Student: A lone tryptophan sits among the strands of the binding site on this YbjN domain-containing protein from Actinomyces graevenitzii.

The target is MSAQPQVNQERVKTWLENAGLEYTVDSAGIISVNFAVCTVVIGLQHDNFIWVRAVWKANLTCTDAALLQTYVNELNAKRFMPQLGIYGRNTDTPVLRAAVAGIIMEGMSDAQLDEFMDLAIAATEGALRELSTEHPELMGESE

The starting binder is MRKYIEELKKAPPEDIEDVLLRFRRAVKKSGSEEDKILLFKTIAAYGNSLDNMAAFKAYLETLN

Backbone model:
Amino acid sequence: MSAQPQVNQERVKTWLENAGLEYTVDSAGIISVNFAVCTVVIGLQHDNFIWVRAVWKANLTCTDAALLQTYVNELNAKRFMPQLGIYGRNTDTPVLRAAVAGIIMEGMSDAQLDEFMDLAIAATEGALRELSTEHPELMGESE
Amino acid sequence: MRKYIEELKKAPPEDIEDVLLRFRRAVKKSGSEEDKILLFKTIAAYGNSLDNMAAFKAYLETLN
């Protein structure tokens, strides 16, 4: 039986503030953190799950998305985290996103939340930094 | 734990969280590291796909 405190939006915000990360919160309670290659979105699924999702800033065409799909499938099969996905393939602006989730139904100590948030942000943002290095042509401006 | 993956493939969006909770309970009983890995990857894919359930279903089809 866990006596650990519930994971809620306030604790996530406090963690971000302590980490020195600027964030915004929308009306649904979704938290966003801006990085150079991605925007990280953090949300809670009731008392059950927390998810950290990085949205890659790359400018993808449908052709780019199709070529990247094989790579995404390979990484998802061989790595524990993050989980990659390509979305919006029937639009003019497909996107690639990386995600890590946590199970929070039994709560988390402050140390567990700290470890989860560090790992989740590093894994998601790091994977997209890696992709950005490998595919500089997709990153919009030539920087 | 294939039965939970098959159930997720068929579940309407509003039922997916409940299936994942049952999957989690089964993994807790089994204690299998392979099952734990599958569970966490599936939950991450779900969280990644909250605005596009067709993409989540497509991911599930890759799991065989």
């Amino acid at each position: 039986m866990s006596a650990q405190p519930q994971v809620n939006q306030e604790r996530v915000k406090t963690w971000l503030e302590n980490a020195g990360l600027e964030y915004t919160v929308d009306s649904a309670g979704i938290i966003s953190v801006n990085f150079a290659v991605c925007t990280v979105v953090i949300g809670l699924q009731h008392d059950n799950f927390i998810w950290v999702r990085a949205v890659w800033k790359a400018n993808l065409t449908c052709t780019d998305a199709a070529l990247l799909q094989t790579y995404v499938n390979e990484l998802n099969a061989k790595r524990f985290m993050p989980q990659l996905g390509i979305y919006g393939r029937n639009t003019d602006t497909p996107v690639l996103r990386a995600a890590v989730a946590g199970i929070i139904m039994e709560g988390m100590s402050d140390a567990q939340l700290d470890e989860f948030m560090d790992l989740a942000i590093a894994a998601t943002e790091g994977a997209l930094r890696e992709l950005s290095t490998e595919h500089p042509e997709l990153m919009g401006e030539s920087e | 734990m294939r039965k939970y993956i098959e159930e997720l493939k068929k579940a309407p969006p509003e039922d997916i969280e409940d299936v994942l909770l049952r999957f989690r309970r089964a993994v807790k009983k089994s204690g299998s590291e392979e099952d734990k890995i599958l569970l966490f990857k599936t939950i991450a894919a779900y969280g990644n796909s909250l605005d596009n359930m067709a993409a989540f279903k497509a991911y599930l089809e890759t799991l065989n």

How do they meet?

Tutor: Binder helix 3 lies across the target's strands, near that tryptophan, W51, and reaches F80 in a loop. Helix 2 runs from the target's Q45 to E106, and helix 4 touches Q83 and Y87. Every structure and outcome here is computed, with no affinity measurements behind it. Each variant is compared with the incumbent, the best design so far.

Student: What happens to binding when the binder carries S49K/L50P?

Tutor: It probably deteriorates sharply. Binder S49 hydrogen-bonds to target Y87, and L50, in the loop after helix 3, rests on target W51. The variant has no reliable pose. A long lysine may not fit, or proline may distort the turn.

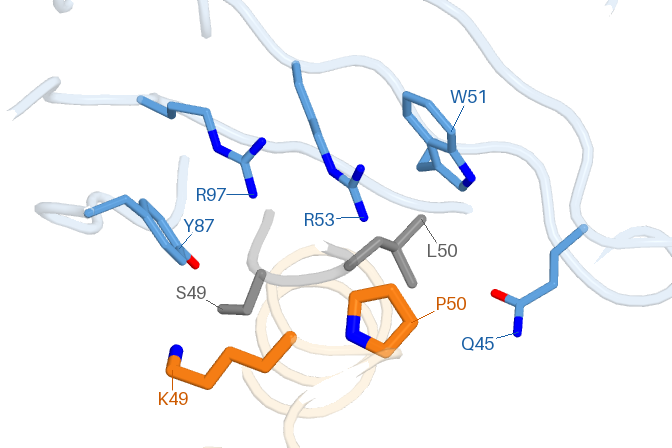
S49K/L50P near target W51, Y87 and R97, with old side chains gray, new ones orange and target residues blue. The close-ups each come from a single predicted structure, whose polar contacts are dashed; only those that persist from model to model count as bonds in the text.

Student: In what direction, if any, would S49N/D51V/N52T move binding?

Tutor: Far downward, by prediction. All three alter the end of helix 3 and its loop, where binder S49 and N52 touch target Y87 and D51 pairs with target R97. Valine cannot keep that salt bridge, but with no trustworthy pose, the blame stays shared.

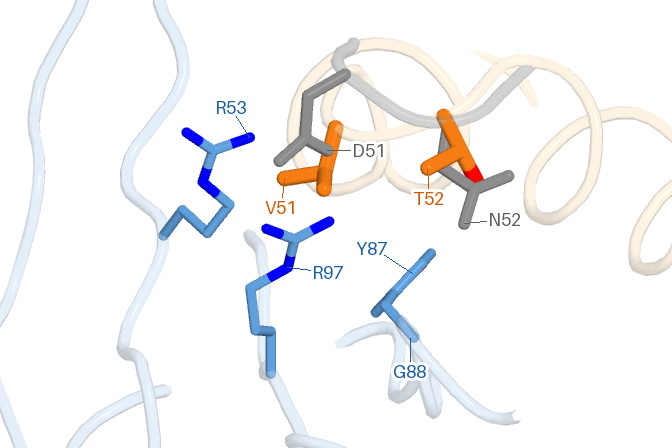
D51V and N52T laid onto the earlier pose, near target Y87 and R97.

Student: Is binding enhanced by E17R/L39A/A44K?

Tutor: No, it is predicted to be greatly diminished, and the placement becomes uncertain. Binder E17, on helix 2, hydrogen-bonds to target Q45, H46 and N48, and arginine is a poor substitute acceptor. On helix 3, L39 only grazes target I103, while A44 sits against target V100, where lysine may lack room.

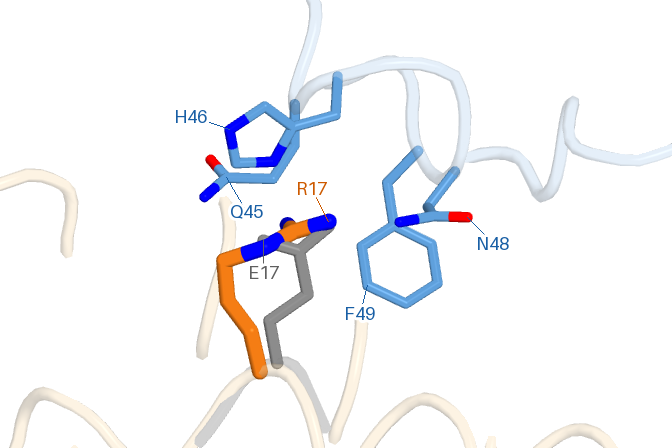
E17R laid onto the earlier pose, near target Q45, H46, N48 and F49.

Student: What happens with K28Y/D51Q?

Tutor: Binding probably deteriorates. The binder gives up its salt bridges from K28 to target E106 and from D51 to target R97. The tyrosine finds no steady partner, and the glutamine hydrogen-bonds to target Q45 instead. Binder S49 and N52 also let go of Y87. Neutral side chains seem poor replacements for these charges.

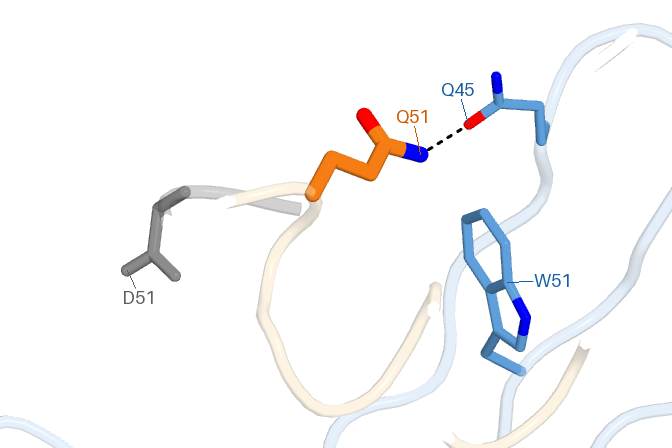
D51Q near target Q45 and W51, with the old binder laid onto the new pose.

Student: Which way would A45G move it?

Tutor: Downward, the prediction says. The alanine's methyl, on helix 3, leans on target Q83, which glycine hardly reaches. Other contacts shift, and binder K41 loses its hydrogen bond to the target's R79 backbone. Lost packing and a more flexible helix are plausible causes.

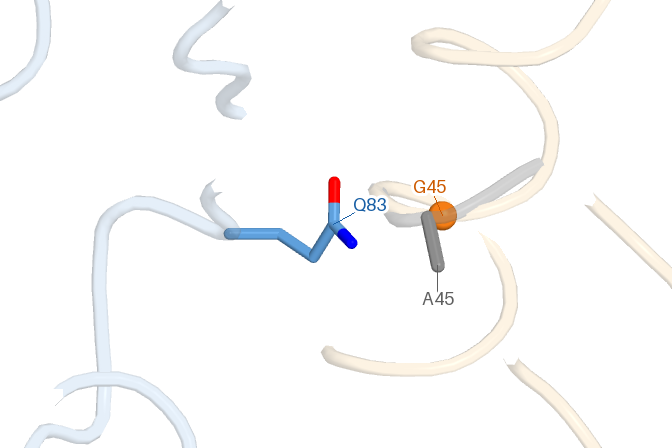
A45G beside target Q83.

Student: Does I37K/G47A enhance binding?

Tutor: Yes, by prediction, and it becomes the incumbent. Both mutations lie on helix 3. Binder K37 lies against target F80 as isoleucine did, presumably using its hydrocarbon stem. A47 keeps the backbone hydrogen bond to target R53 and adds a methyl against W51. That packing and a steadier helix could explain the gain, though neither mutation is tested alone.

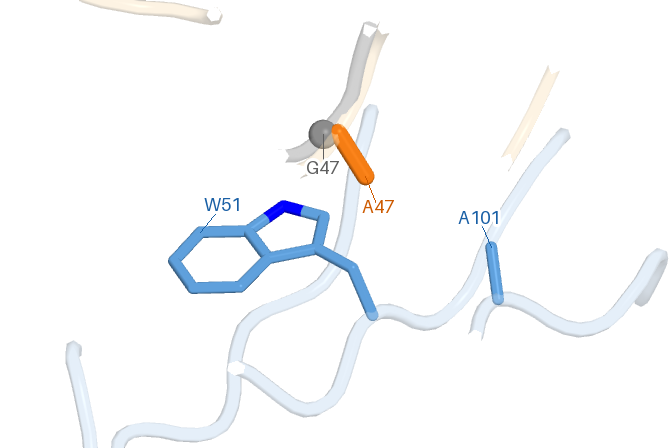
G47A near target W51 and A101.

Student: What becomes of binding with K28R/N48Q/Y59F?

Tutor: It probably deteriorates a great deal. Binder R28 still pairs with target E106, and F59, on helix 4, still touches Q83. The clearest change is on helix 3, where binder N48 hydrogen-bonds to the target's Q83 and R97 backbones and to Y87. Glutamine keeps only part of that network, so its extra length is the leading suspect.

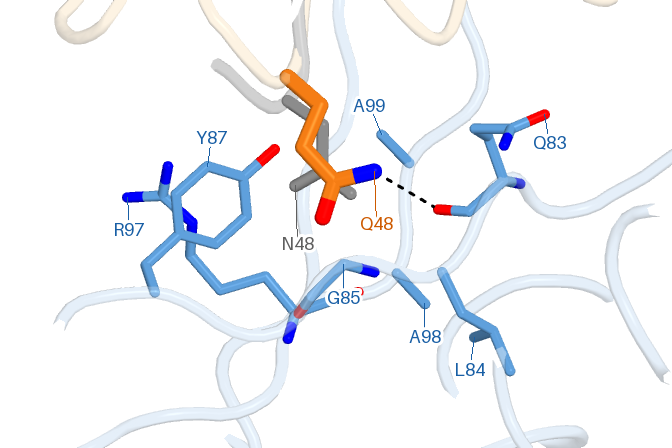
N48Q among target Q83, Y87, R97 and A99.

Student: Where would L20W take it?

Tutor: Far downward, as modelled. Tryptophan on helix 2 contacts target F49 just as leucine did, but binder L21 loses its hold on F49. The larger ring may crowd its neighbor, although the contacts hardly explain so large a drop.

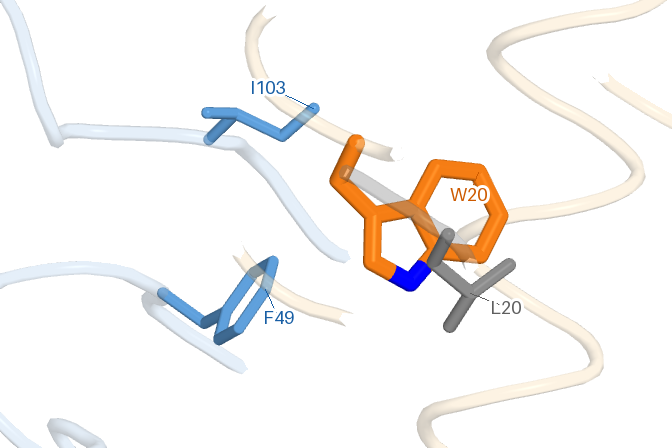
L20W near target F49 and I103.

Student: Is binding enhanced by P13D/R24Y?

Tutor: No, it is predicted to be essentially unaltered, so the incumbent stays. Binder position 13 has no steady target contact either way. Further along helix 2, tyrosine covers target I103 and M105 as arginine did, and trades the salt bridge with E106 for a hydrogen bond, apparently a fair exchange.

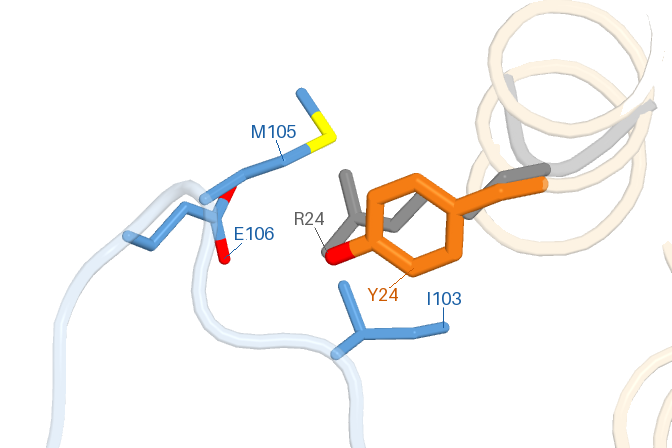
R24Y against target I103, M105 and E106.

Student: What happens when the binder carries A45V/D51P/A55G?

Tutor: Binding probably deteriorates severely, and no dependable pose emerges. Proline removes the loop's charge opposite target R97, and glycine removes the helix 4 methyl that meets target Y87. Valine, branched and less suited to helices, replaces an alanine that just brushes target Q83. Any of them could contribute.

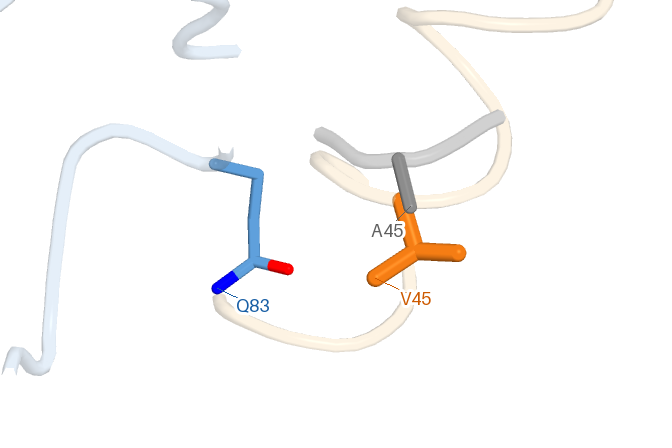
A45V beside target Q83.

Student: In what direction would L21T/S49L/L50W move it?

Tutor: Steeply downward, we expect, again without a credible pose. Binder L21, on helix 2, nestles against target N48, F49 and M105, and threonine offers less hydrophobic surface. Leucine cannot make binder S49's hydrogen bond to target Y87, and tryptophan may be too bulky against target W51.

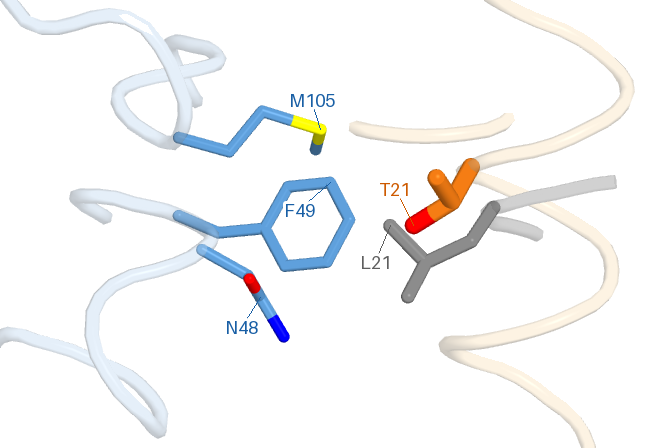
L21T near target N48, F49 and M105.

Student: Does R24Y/Y46W/A58E enhance binding?

Tutor: Yes, the prediction improves, and all three are carried forward. Binder Y24 again meets target I103, M105 and E106. On helix 3, Y46 only skims target Q45, whereas the broader tryptophan presses on both Q45 and F49. On helix 4, E58 gains a salt bridge with target R89. Some helix 2 contacts lapse, including binder L20's with F49. Since R24Y made little difference alongside P13D, the other two are likelier sources of the gain.

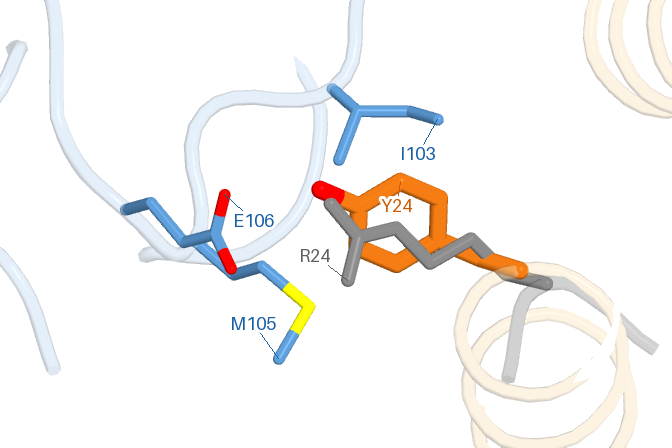
R24Y beside target I103, M105 and E106.

Student: What happens with Y24F/K28E/L39I?

Tutor: Binding probably deteriorates. Binder F24 keeps the packing on target I103 and M105 but lacks the hydroxyl that bonded to E106. E28 replaces a salt bridge with a negative charge near that same glutamate, and I39 loses a marginal touch on I103. Leaving E106 unpartnered and repelled is the likely cost.

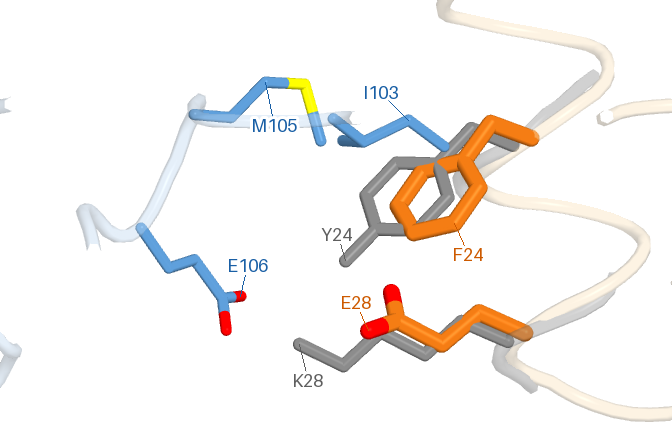
Y24F/K28E near target I103, M105 and E106.

Student: Which way would L21R/N48K move binding?

Tutor: A long way downward, by prediction. Binder R21 actually adds a hydrogen bond to the target's N48 and a contact with M105. But the lysine replacing the binder's own N48 shifts toward target Q83, L84 and G85, abandoning the snug fit against Y87, R97 and A99. Lysine cannot both donate and accept hydrogen bonds as an amide does, which may outweigh the new contacts.

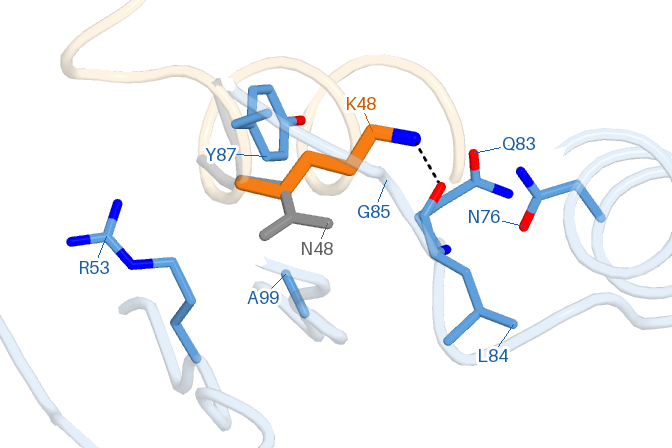
N48K among target Q83, L84, G85, Y87 and A99.

Student: Is it enhanced by F40L/A44D/D51S?

Tutor: No, predicted binding is diminished. On helix 3, L40 keeps target F80 but no longer spans to I103. D44 gains a hydrogen bond to the target's A101 backbone, yet puts a charge in largely nonpolar surroundings. Serine in the loop forfeits the salt bridge to target R97. Their separate costs are unknown.

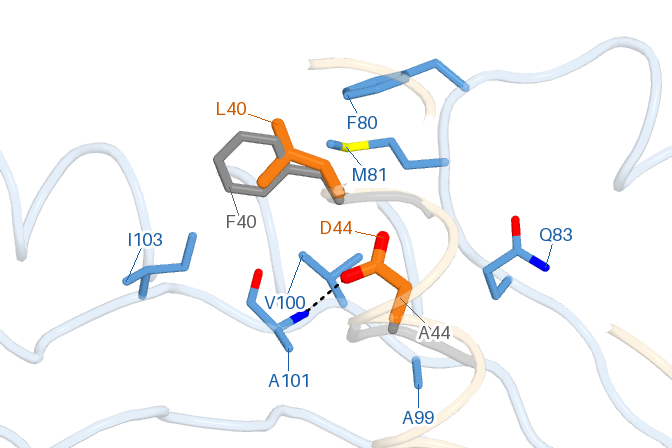
F40L/A44D near target F80, Q83, V100, A101 and I103.

Student: What happens when the binder carries A45K?

Tutor: Binding probably improves, making this the incumbent. Lysine keeps alanine's contact with target Q83 and reaches on to hydrogen-bond with Y87. Binder N48 also gains a hydrogen bond to target R97, although Y59 leaves Q83. Glycine lost ground here, so a side chain that covers Q83 and ends in a donor seems well suited.

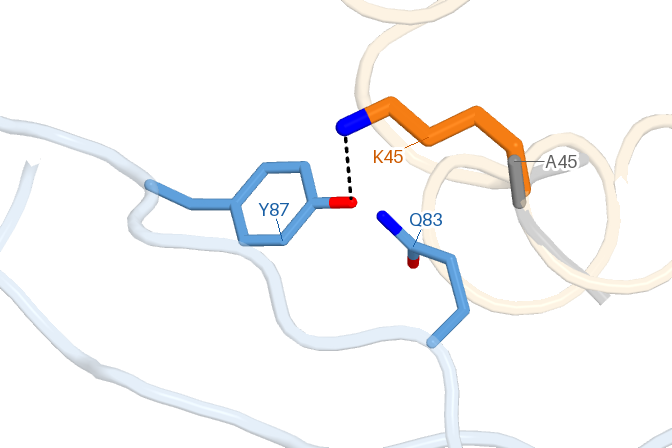
A45K beside target Q83 and Y87.

Student: In what direction would E17K/K28R/D51S move it?

Tutor: Sharply downward in the model, with no convincing pose. Binder E17's hydrogen bonds to target H46 and N48 are put at risk, and serine again removes the charge facing target R97. Arginine at 28 has kept the E106 pairing before, so the two lost acids are the stronger suspects.

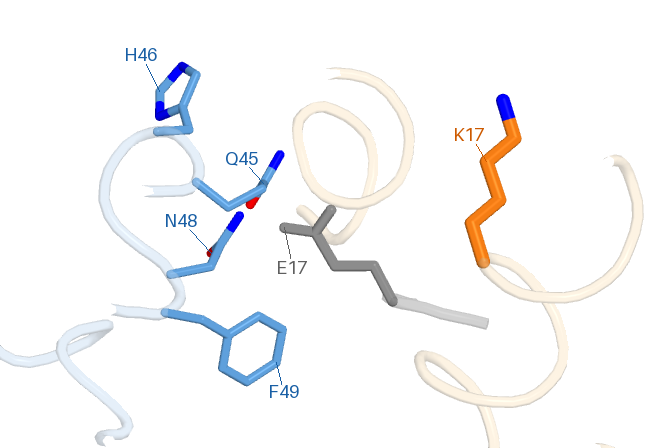
E17K near target Q45, H46, N48 and F49.

Student: Does Y24W enhance binding?

Tutor: No, it should be essentially unaltered, and tyrosine stays. Tryptophan covers the same target residues, I103, M105 and E106, without the hydrogen bond to E106. That bond appears dispensable, at least when a broad ring takes its place.

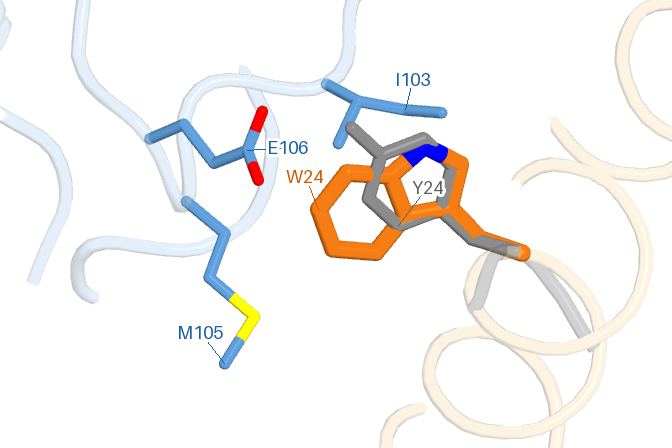
Y24W against target I103, M105 and E106.

Student: Which design comes out best overall?

Tutor: The one carrying R24Y/I37K/A45K/Y46W/G47A/A58E. It is predicted to bind far better than the start, with a confidently modelled interface, although E58's salt bridge is no longer among its contacts.

Its sequence is MRKYIEELKKAPPEDIEDVLLRFYRAVKKSGSEEDKKLLFKTIAKWANSLDNMAAFKEYLETLN

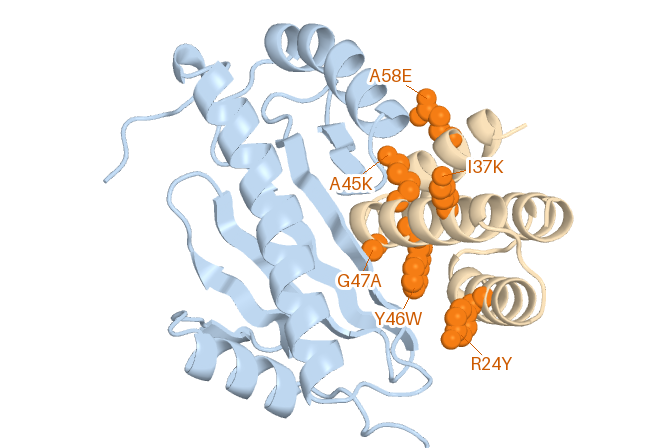
The final complex, with the target pale blue, the binder pale orange and side chains that differ from the start as orange spheres.

Student: What does this target want from a binder?

Tutor: The predictions favor a close polar fit at the end of helix 3: binder N48 bonding to the target's Q83 and R97 backbones, K45 and S49 bonding to Y87, and D51 opposite R97. Around that, they favor hydrophobic cover, with binder F40 and the stems of K37 and K41 on target F80, L21, I43 and W46 on F49, and A47 and L50 on W51. Helix 2 does best with an acid at 17 for target H46 and N48, a large side chain at 24 over I103 and M105, and a positive charge at 28 for E106.

They disfavor glycine at binder position 45 and tryptophan at 20. Less certainly, since those mutations came in groups, they also disfavor lengthening binder N48, replacing S49 or D51, putting charge at 44 or proline in the loop, and reversing the charge at 17 or 28.